A binder for this site on a bacterial YdhG-like domain-containing protein faces a mixed surface: strands and loops place aromatic and sulfur-containing side chains among hydroxyls, amides and positive charges. It has to cover the nonpolar groups while finding partners for the polar groups it takes away from water. All structures and binding effects described here are computed predictions, and none is an experimental result.

Target sequence: MQYDVKTPDEYLQKIEDDWRRTSLLQLRALILAAAPDVVESIHYKMLGYALDGDFVFHLNAQRNYVSLYAGDAARIDPEGALLKGLSVGKGCVRFSKSKSVTDSRIVEFIERAVVLKRQGIDFSC

Starting design, a 64-residue minibinder: SERIRELTYAIEDNTQMVNFYANLYREARRKGAPEAEVRELRRKVELHTRWLREARRELREELQ

Co-folded model of the target and the binder:
Amino acid sequence: MQYDVKTPDEYLQKIEDDWRRTSLLQLRALILAAAPDVVESIHYKMLGYALDGDFVFHLNAQRNYVSLYAGDAARIDPEGALLKGLSVGKGCVRFSKSKSVTDSRIVEFIERAVVLKRQGIDFSC
Amino acid sequence: SERIRELTYAIEDNTQMVNFYANLYREARRKGAPEAEVRELRRKVELHTRWLREARRELREELQ
Repeated sequence: MQYDVKTPDEYLQKIEDDWRRTSLLQLRALILAAAPDVVESIHYKMLGYALDGDFVFHLNAQRNYVSLYAGDAARIDPEGALLKGLSVGKGCVRFSKSKSVTDSRIVEFIERAVVLKRQGIDFSC
Repeated sequence: SERIRELTYAIEDNTQMVNFYANLYREARRKGAPEAEVRELRRKVELHTRWLREARRELREELQ
């Protein structure tokens, strides 16, 4: 979905008050906890998260899933252990209604991406 | 099957991303945005277009 918003607060207010809002807020909380110094903004009409001016994540709610964009997942989770059981595309991880953010290992994936980004490792697509 | 479902998601996602970045690209050009921004938006359109084509090809192979 494309939301015509200018701030993260506006984005969060526009999302339907359903399972997608729940999943997106859970992912957002994990990002903010993993990188307390991250800068949240609207970038490409999605929630964007930047460290030192470089975007490391984006979040966006779609009709049937919530997407976490982190770049090339194989560079972050080369054995696929952290993303096992999740829908993984090129450049994104998808959370449908049936996939629990809190029961997954996505928190470890997010934390690892932050570590790699701070080390200057490029995992962009 | 699970593979067919995953390829269907990839097609949906990349179709939406192509449309999304194409709209941003057109808006950026109309507004005279910096060349680096326009170039990056075009790159995103091309990337998701490639991924869409790959997902479509893989789905056709899966259905044979």

The binder meets the target with two helices. Helix 1 reaches from target S87 and R94 past Y69 to Y44, and helix 2 lies against target K90 and C125. Each candidate is made from, and compared with, the template, meaning the best design so far. All mutations are in the binder.

Candidate 1 carries W51->H in helix 2, where the tryptophan rests against target K90 and C125. Predicted affinity decreases, and the starting design remains the template. The variant cannot be placed reliably, but a smaller, more polar ring plausibly covers the lysine's hydrocarbon chain and the cysteine less well.

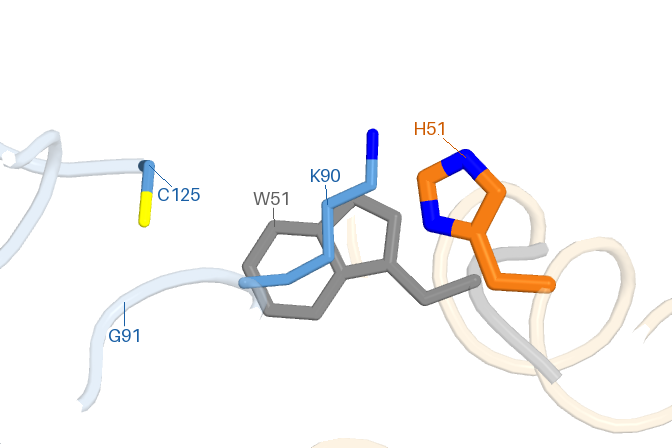
W51->H beside target K90, G91 and C125, with the old side chain in gray, the new one in orange and target residues in blue. Throughout, dashed lines are the polar contacts of just the one model drawn; some don't hold up in repeat predictions, and the text doesn't count them.

Candidate 2 combines D13->Y and L24->A in helix 1. The aspartate hydrogen-bonds to target Y69, and the leucine contacts target Y44. The modelled interaction gets weaker, and the pair is dropped. No dependable binding geometry emerges. Crowding at position 13 or lost nonpolar surface at position 24 could each be responsible.

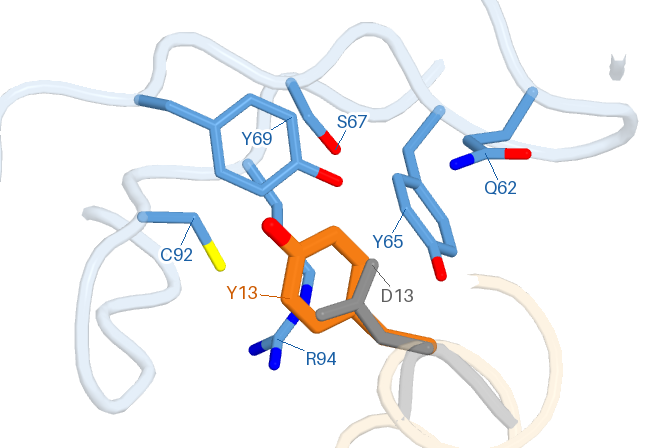
D13->Y, overlaid on the template's pose, near target Y65, S67, Y69 and R94.

In candidate 3, E54->W replaces the helix 2 glutamate that forms a salt bridge with target K90. The predicted effect is negative, so E54 stays. Where the indole would sit is uncertain, but it cannot pair with the lysine as a carboxylate does, which probably explains the loss.

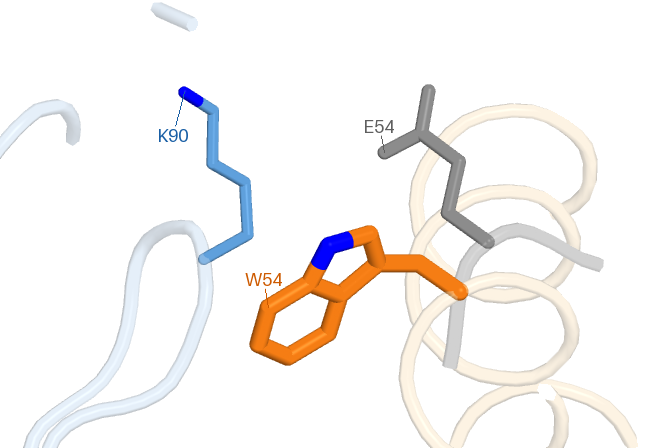
E54->W next to target K90.

Candidate 4 makes D13->N, exchanging the carboxylate that hydrogen-bonds to target Y69 for an amide of similar size. Predicted affinity is lower, and the aspartate is retained. The new contacts are unresolved. Asparagine removes the charge and turns an acceptor into a donor, so its hydrogen-bonding pattern may fit this spot poorly.

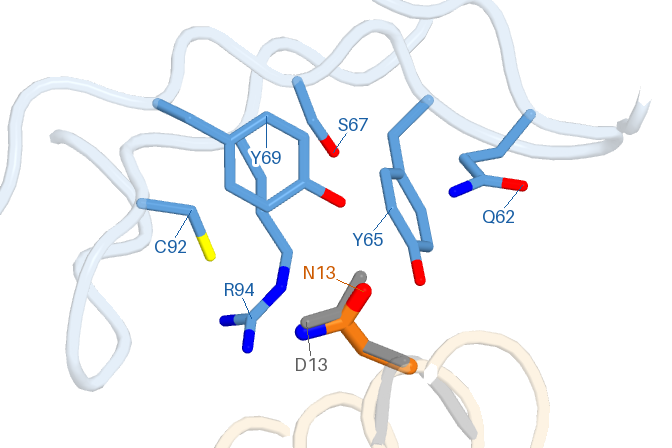
D13->N, overlaid on the template's pose, among target Y65, S67, Y69 and R94.

Candidate 5 pairs E12->F with Y21->E in helix 1. Binder E12 only grazes target Y65, whereas binder Y21 leans on target Y44. Together the mutations are expected to reduce affinity, and neither is kept. Trading an aromatic contact for a charge may be costly, but with no trustworthy pose and two changes at once, the cause remains open.

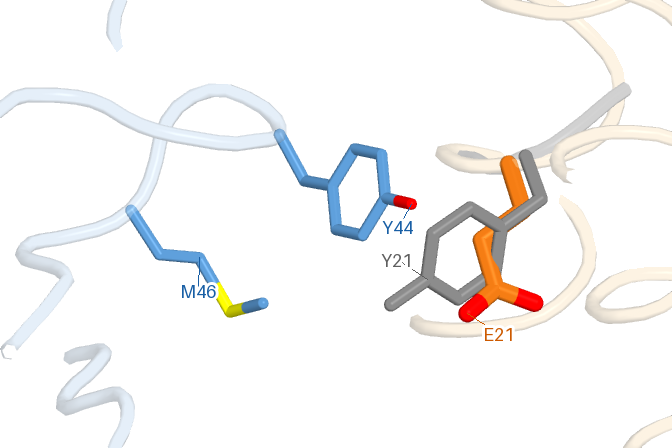
Y21->E, overlaid on the template's pose, with target Y44 and M46.

Candidate 6 introduces Q16->E at a helix 1 position in marginal contact with target M1 and Q62. Predicted affinity is essentially unchanged, and the template stands. The glutamate's placement is uncertain, though the result suggests that the glutamine contributes little in this template.

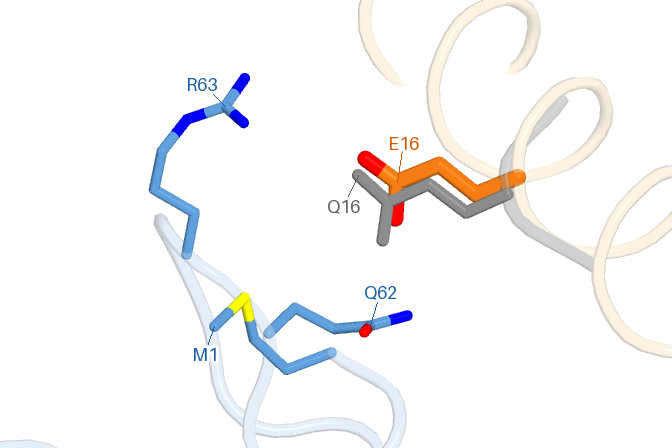
Q16->E near target M1, Q62 and R63.

With E54->K, candidate 7 reverses the charge of the residue paired with target K90. Predicted affinity decreases, and the mutation is discarded. The model settles on no clear arrangement. Repulsion between the lysines is possible, but loss of the salt bridge would account for both this result and that of tryptophan.

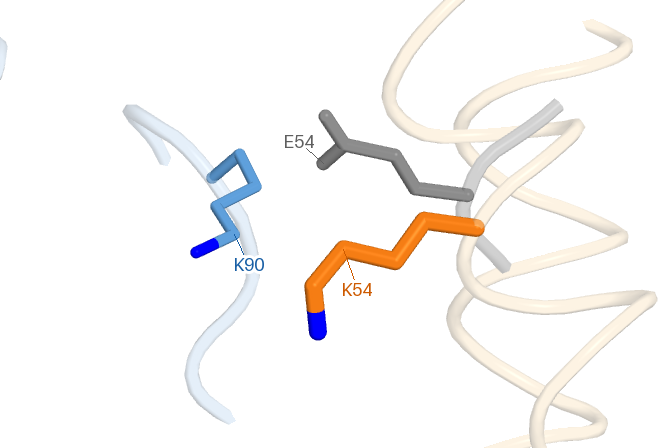
E54->K beside target K90.

Candidate 8 carries M17->Q in helix 1, where the methionine brushes target Q62 and Y69. The predicted effect is neutral, and M17 remains. The glutamine hydrogen-bonds to target Y69, a gain that may only repay the cost of removing its amide from water.

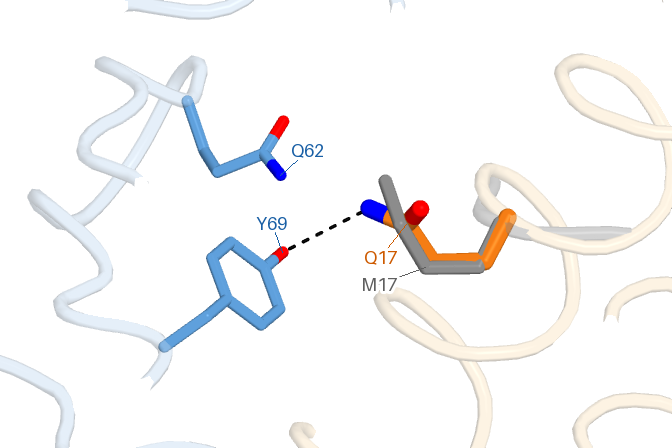
M17->Q with target Q62 and Y69.

In candidate 9, L24->K puts a charged side chain in place of the leucine lying against target Y44. The modelled interaction gets weaker, so the leucine is kept. Without a reliable pose the reason is tentative: lysine may be a poorer partner for the ring, and it brings positive charge toward target K45.

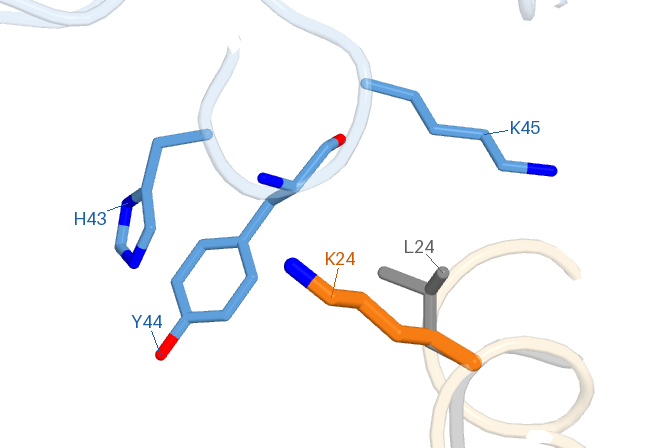
L24->K, overlaid on the template's pose, by target H43, Y44 and K45.

Candidate 10 makes H48->W in helix 2, where the histidine has no consistent contact with the target. Predicted affinity is much higher, and this candidate becomes the template. W48 lies against target K90, G91 and C125 and hydrogen-bonds to the C125 backbone. The indole probably suits these loop residues because it offers a broad face and an NH donor together.

The binder also shifts. Its Y9 now meets target N64, E12 hydrogen-bonds to target Y65, and D13 presses against that same tyrosine. Binder E6 loses its packing with target S87, and F20 leaves target Q2 and K45. Some of the gain may come from this reseating.

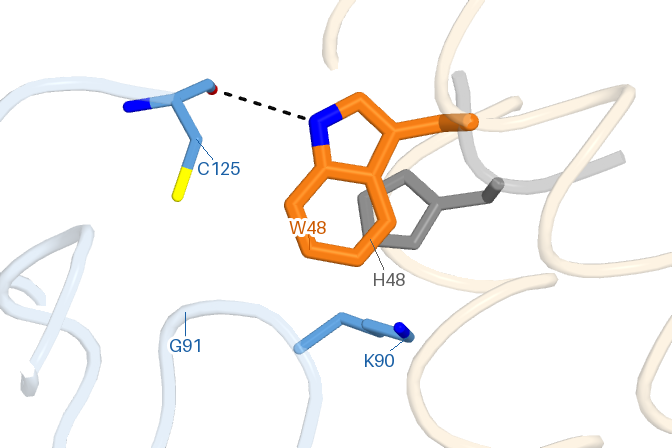
H48->W with target K90, G91 and C125.

Candidate 11 carries F20->A, removing a helix 1 ring that sits among target H43, Y44, M46 and H58. The mutation is expected to reduce affinity and is not adopted. Alanine reaches only target Y44. Binder Q16 gains hydrogen bonds to target N60 and Q62, but these apparently do not make up for uncovering the aromatic and methionine patch.

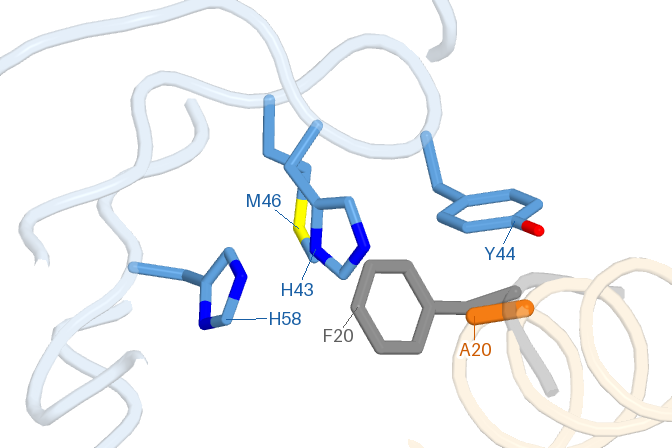
F20->A among target H43, Y44, M46 and H58.

Candidate 12 combines W48->Y and W51->E. Both tryptophans contact target K90 and C125, and W48 also touches target G91 and bonds to the C125 backbone. Predicted affinity decreases sharply, and both tryptophans stay. Y48 and E51 still meet target K90, with Y48 hydrogen-bonding to its backbone, but neither holds C125.

Elsewhere, binder D13, Q16 and R43 gain hydrogen bonds, while E12 loses its bond to target Y65 and D13 loses target S67 and C92. Reduced aromatic cover around C125 is a likely cause, although it cannot be assigned to either mutation alone.

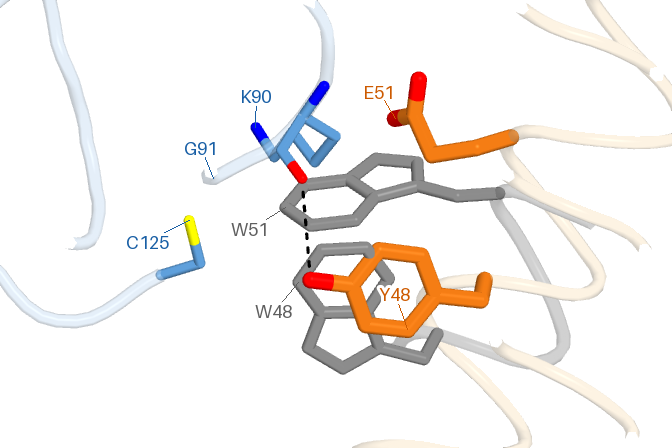
W48->Y and W51->E beside target K90, G91 and C125.

In candidate 13, E12->L replaces the glutamate that now hydrogen-bonds to target Y65. The predicted effect is negative, leaving the template as it is. Leucine makes only glancing contact with target Q62 and Y65, so it seems to give up a polar interaction without burying much surface in return.

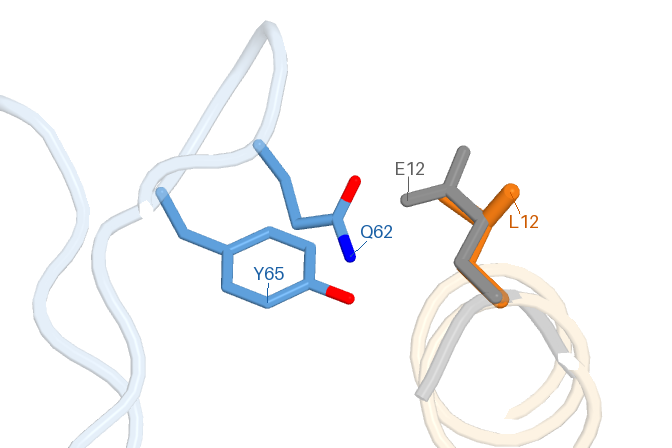
E12->L near target Q62 and Y65.

Candidate 14 changes neighbours in helix 1, Y9->W and A10->N. The tyrosine contacts target N64, Y65 and R94 and bonds to Y65 through its own backbone, while the alanine scarcely reaches R94. The modelled interaction gets stronger, and both mutations enter the template. W9 keeps the backbone bond and spans target Y65, S87, R94 and S96, and N10 hydrogen-bonds to R94. A wider ring and an amide acceptor are both plausible partners for arginine, but their contributions are not separated.

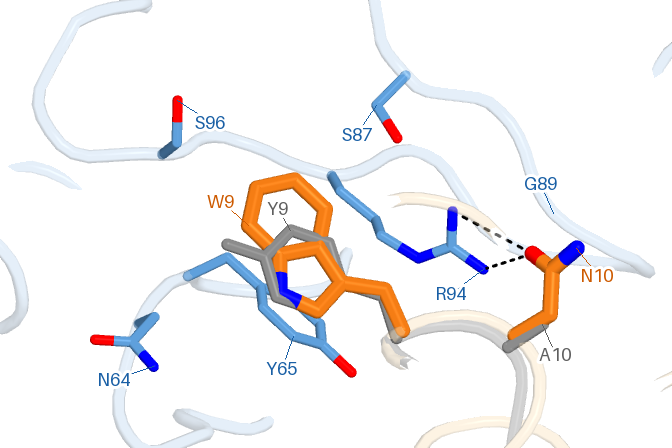
Y9->W and A10->N with target N64, Y65, S87, R94 and S96.

Candidate 15 joins W9->F to L24->Y. The tryptophan covers target Y65, S87, R94 and S96, and in this template the leucine touches target H43. Predicted affinity is far lower, and the pair is rejected. F9 keeps the backbone bond and contacts target N64, Y65 and R94 but neither serine, while Y24 lies on target Y44. A smaller ring at 9 or extra bulk at 24 may matter, yet these modest contact changes do not readily explain so large a loss.

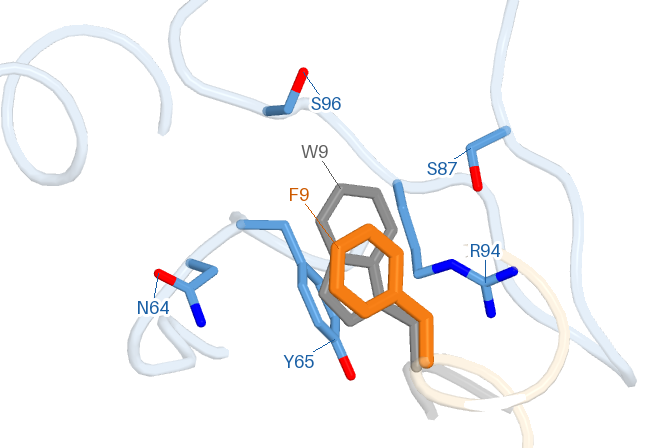
W9->F with target N64, Y65, S87, R94 and S96.

Candidate 16 applies F20->A to the template containing W9 and N10, in which the ring still nestles among target H43, Y44, M46 and H58. Predicted affinity decreases, and F20 is retained. Alanine again keeps only target Y44, which binder L24 now also touches. The same result in two templates supports the inference that this patch needs a large side chain.

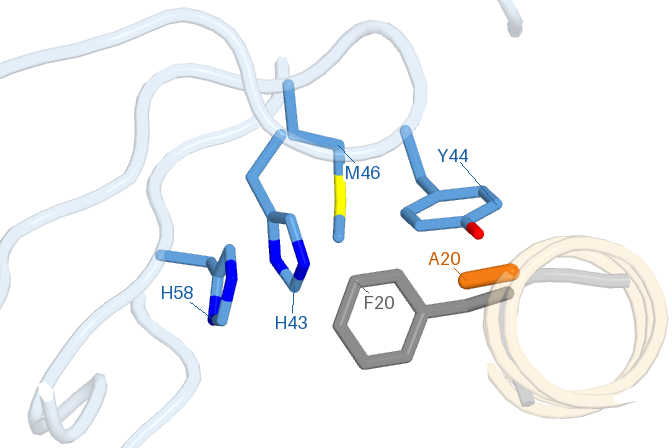
F20->A beside target H43, Y44, M46 and H58.

Candidate 17 makes D13->S. Here the aspartate hydrogen-bonds to target Y65, S67 and Y69, fits against both tyrosines and C92, and forms a salt bridge with R94. Predicted affinity is about the same, and D13 stays. Serine hydrogen-bonds to target R94, while binder W9 gains contact with target N64 and loses its backbone bond to Y65. The contacts do not explain this tolerance. Perhaps a small hydroxyl is easier to accommodate than asparagine or tyrosine; in this template, at least, the charge appears dispensable.

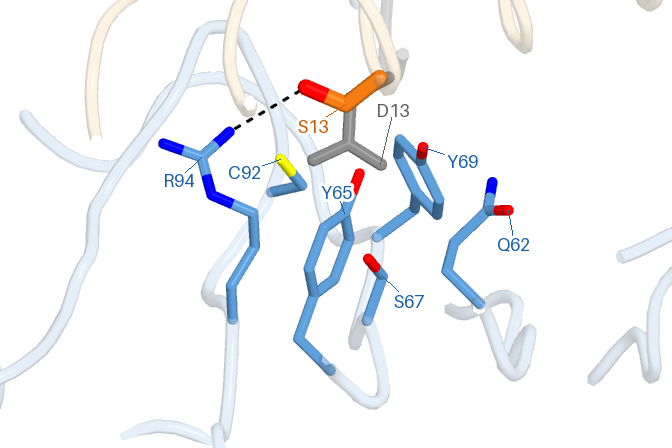
D13->S among target Y65, S67, Y69, C92 and R94.

Candidate 18 introduces N14->Y in helix 1, where the asparagine only skims target K90. Predicted affinity increases, and the mutation is carried forward. Y14 rests on target K90 and hydrogen-bonds to its backbone, as binder W48 gives up its contact with that lysine. Binder Q16 now touches target N60, L24 meets target Y44, and E27 hydrogen-bonds to Y44. Tyrosine probably helps because it has the reach to supply both a ring and a hydroxyl to the loop.

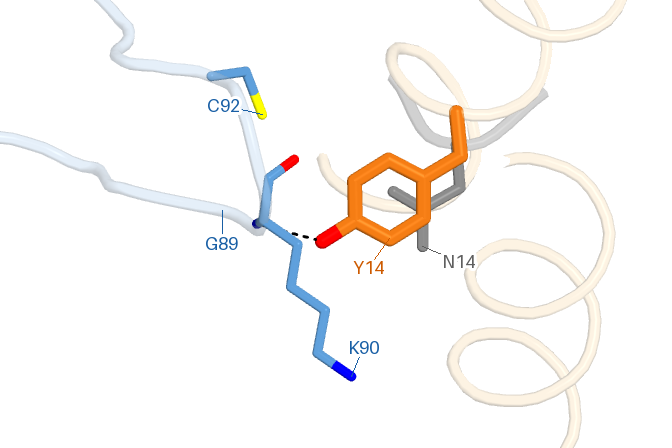
N14->Y near target G89, K90 and C92.

Candidate 18 is the best design overall. It carries Y9->W, A10->N, N14->Y and H48->W, its interface is modelled with confidence, and its predicted affinity is far higher than that of the starting design.

Final sequence: SERIRELTWNIEDYTQMVNFYANLYREARRKGAPEAEVRELRRKVELWTRWLREARRELREELQ

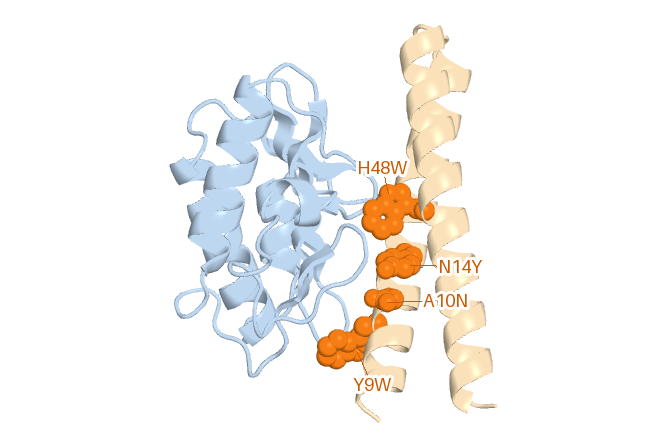
The whole final complex, with the target in pale blue, the binder in pale orange and the side chains that differ from the start as orange spheres.

For this target, the predictions favor large aromatic side chains supported by well-placed polar groups. Around target K90, G91 and C125, they favor tryptophan at binder position 48, the largest single gain, together with tryptophan at 51, tyrosine at 14 and glutamate at 54. W48 and Y14 share a useful pattern: each replaces a residue making little contact with a ring that both covers the target and hydrogen-bonds to its backbone. Around target Y65 and R94, the preference is for W9 and N10, tested as a pair, a hydrogen-bonding glutamate at 12, and aspartate or serine at 13. The patch at target H43, Y44, M46 and H58 is best served, among the residues tried, by phenylalanine at 20 with leucine nearby at 24.

The predictions argue against shrinking the interface aromatics, removing or reversing the charge at 54, and placing leucine at 12, asparagine at 13 or lysine at 24. They also caution against judging a design by added hydrogen bonds alone, since these bring no benefit at position 17 and do not compensate for a missing ring at position 20.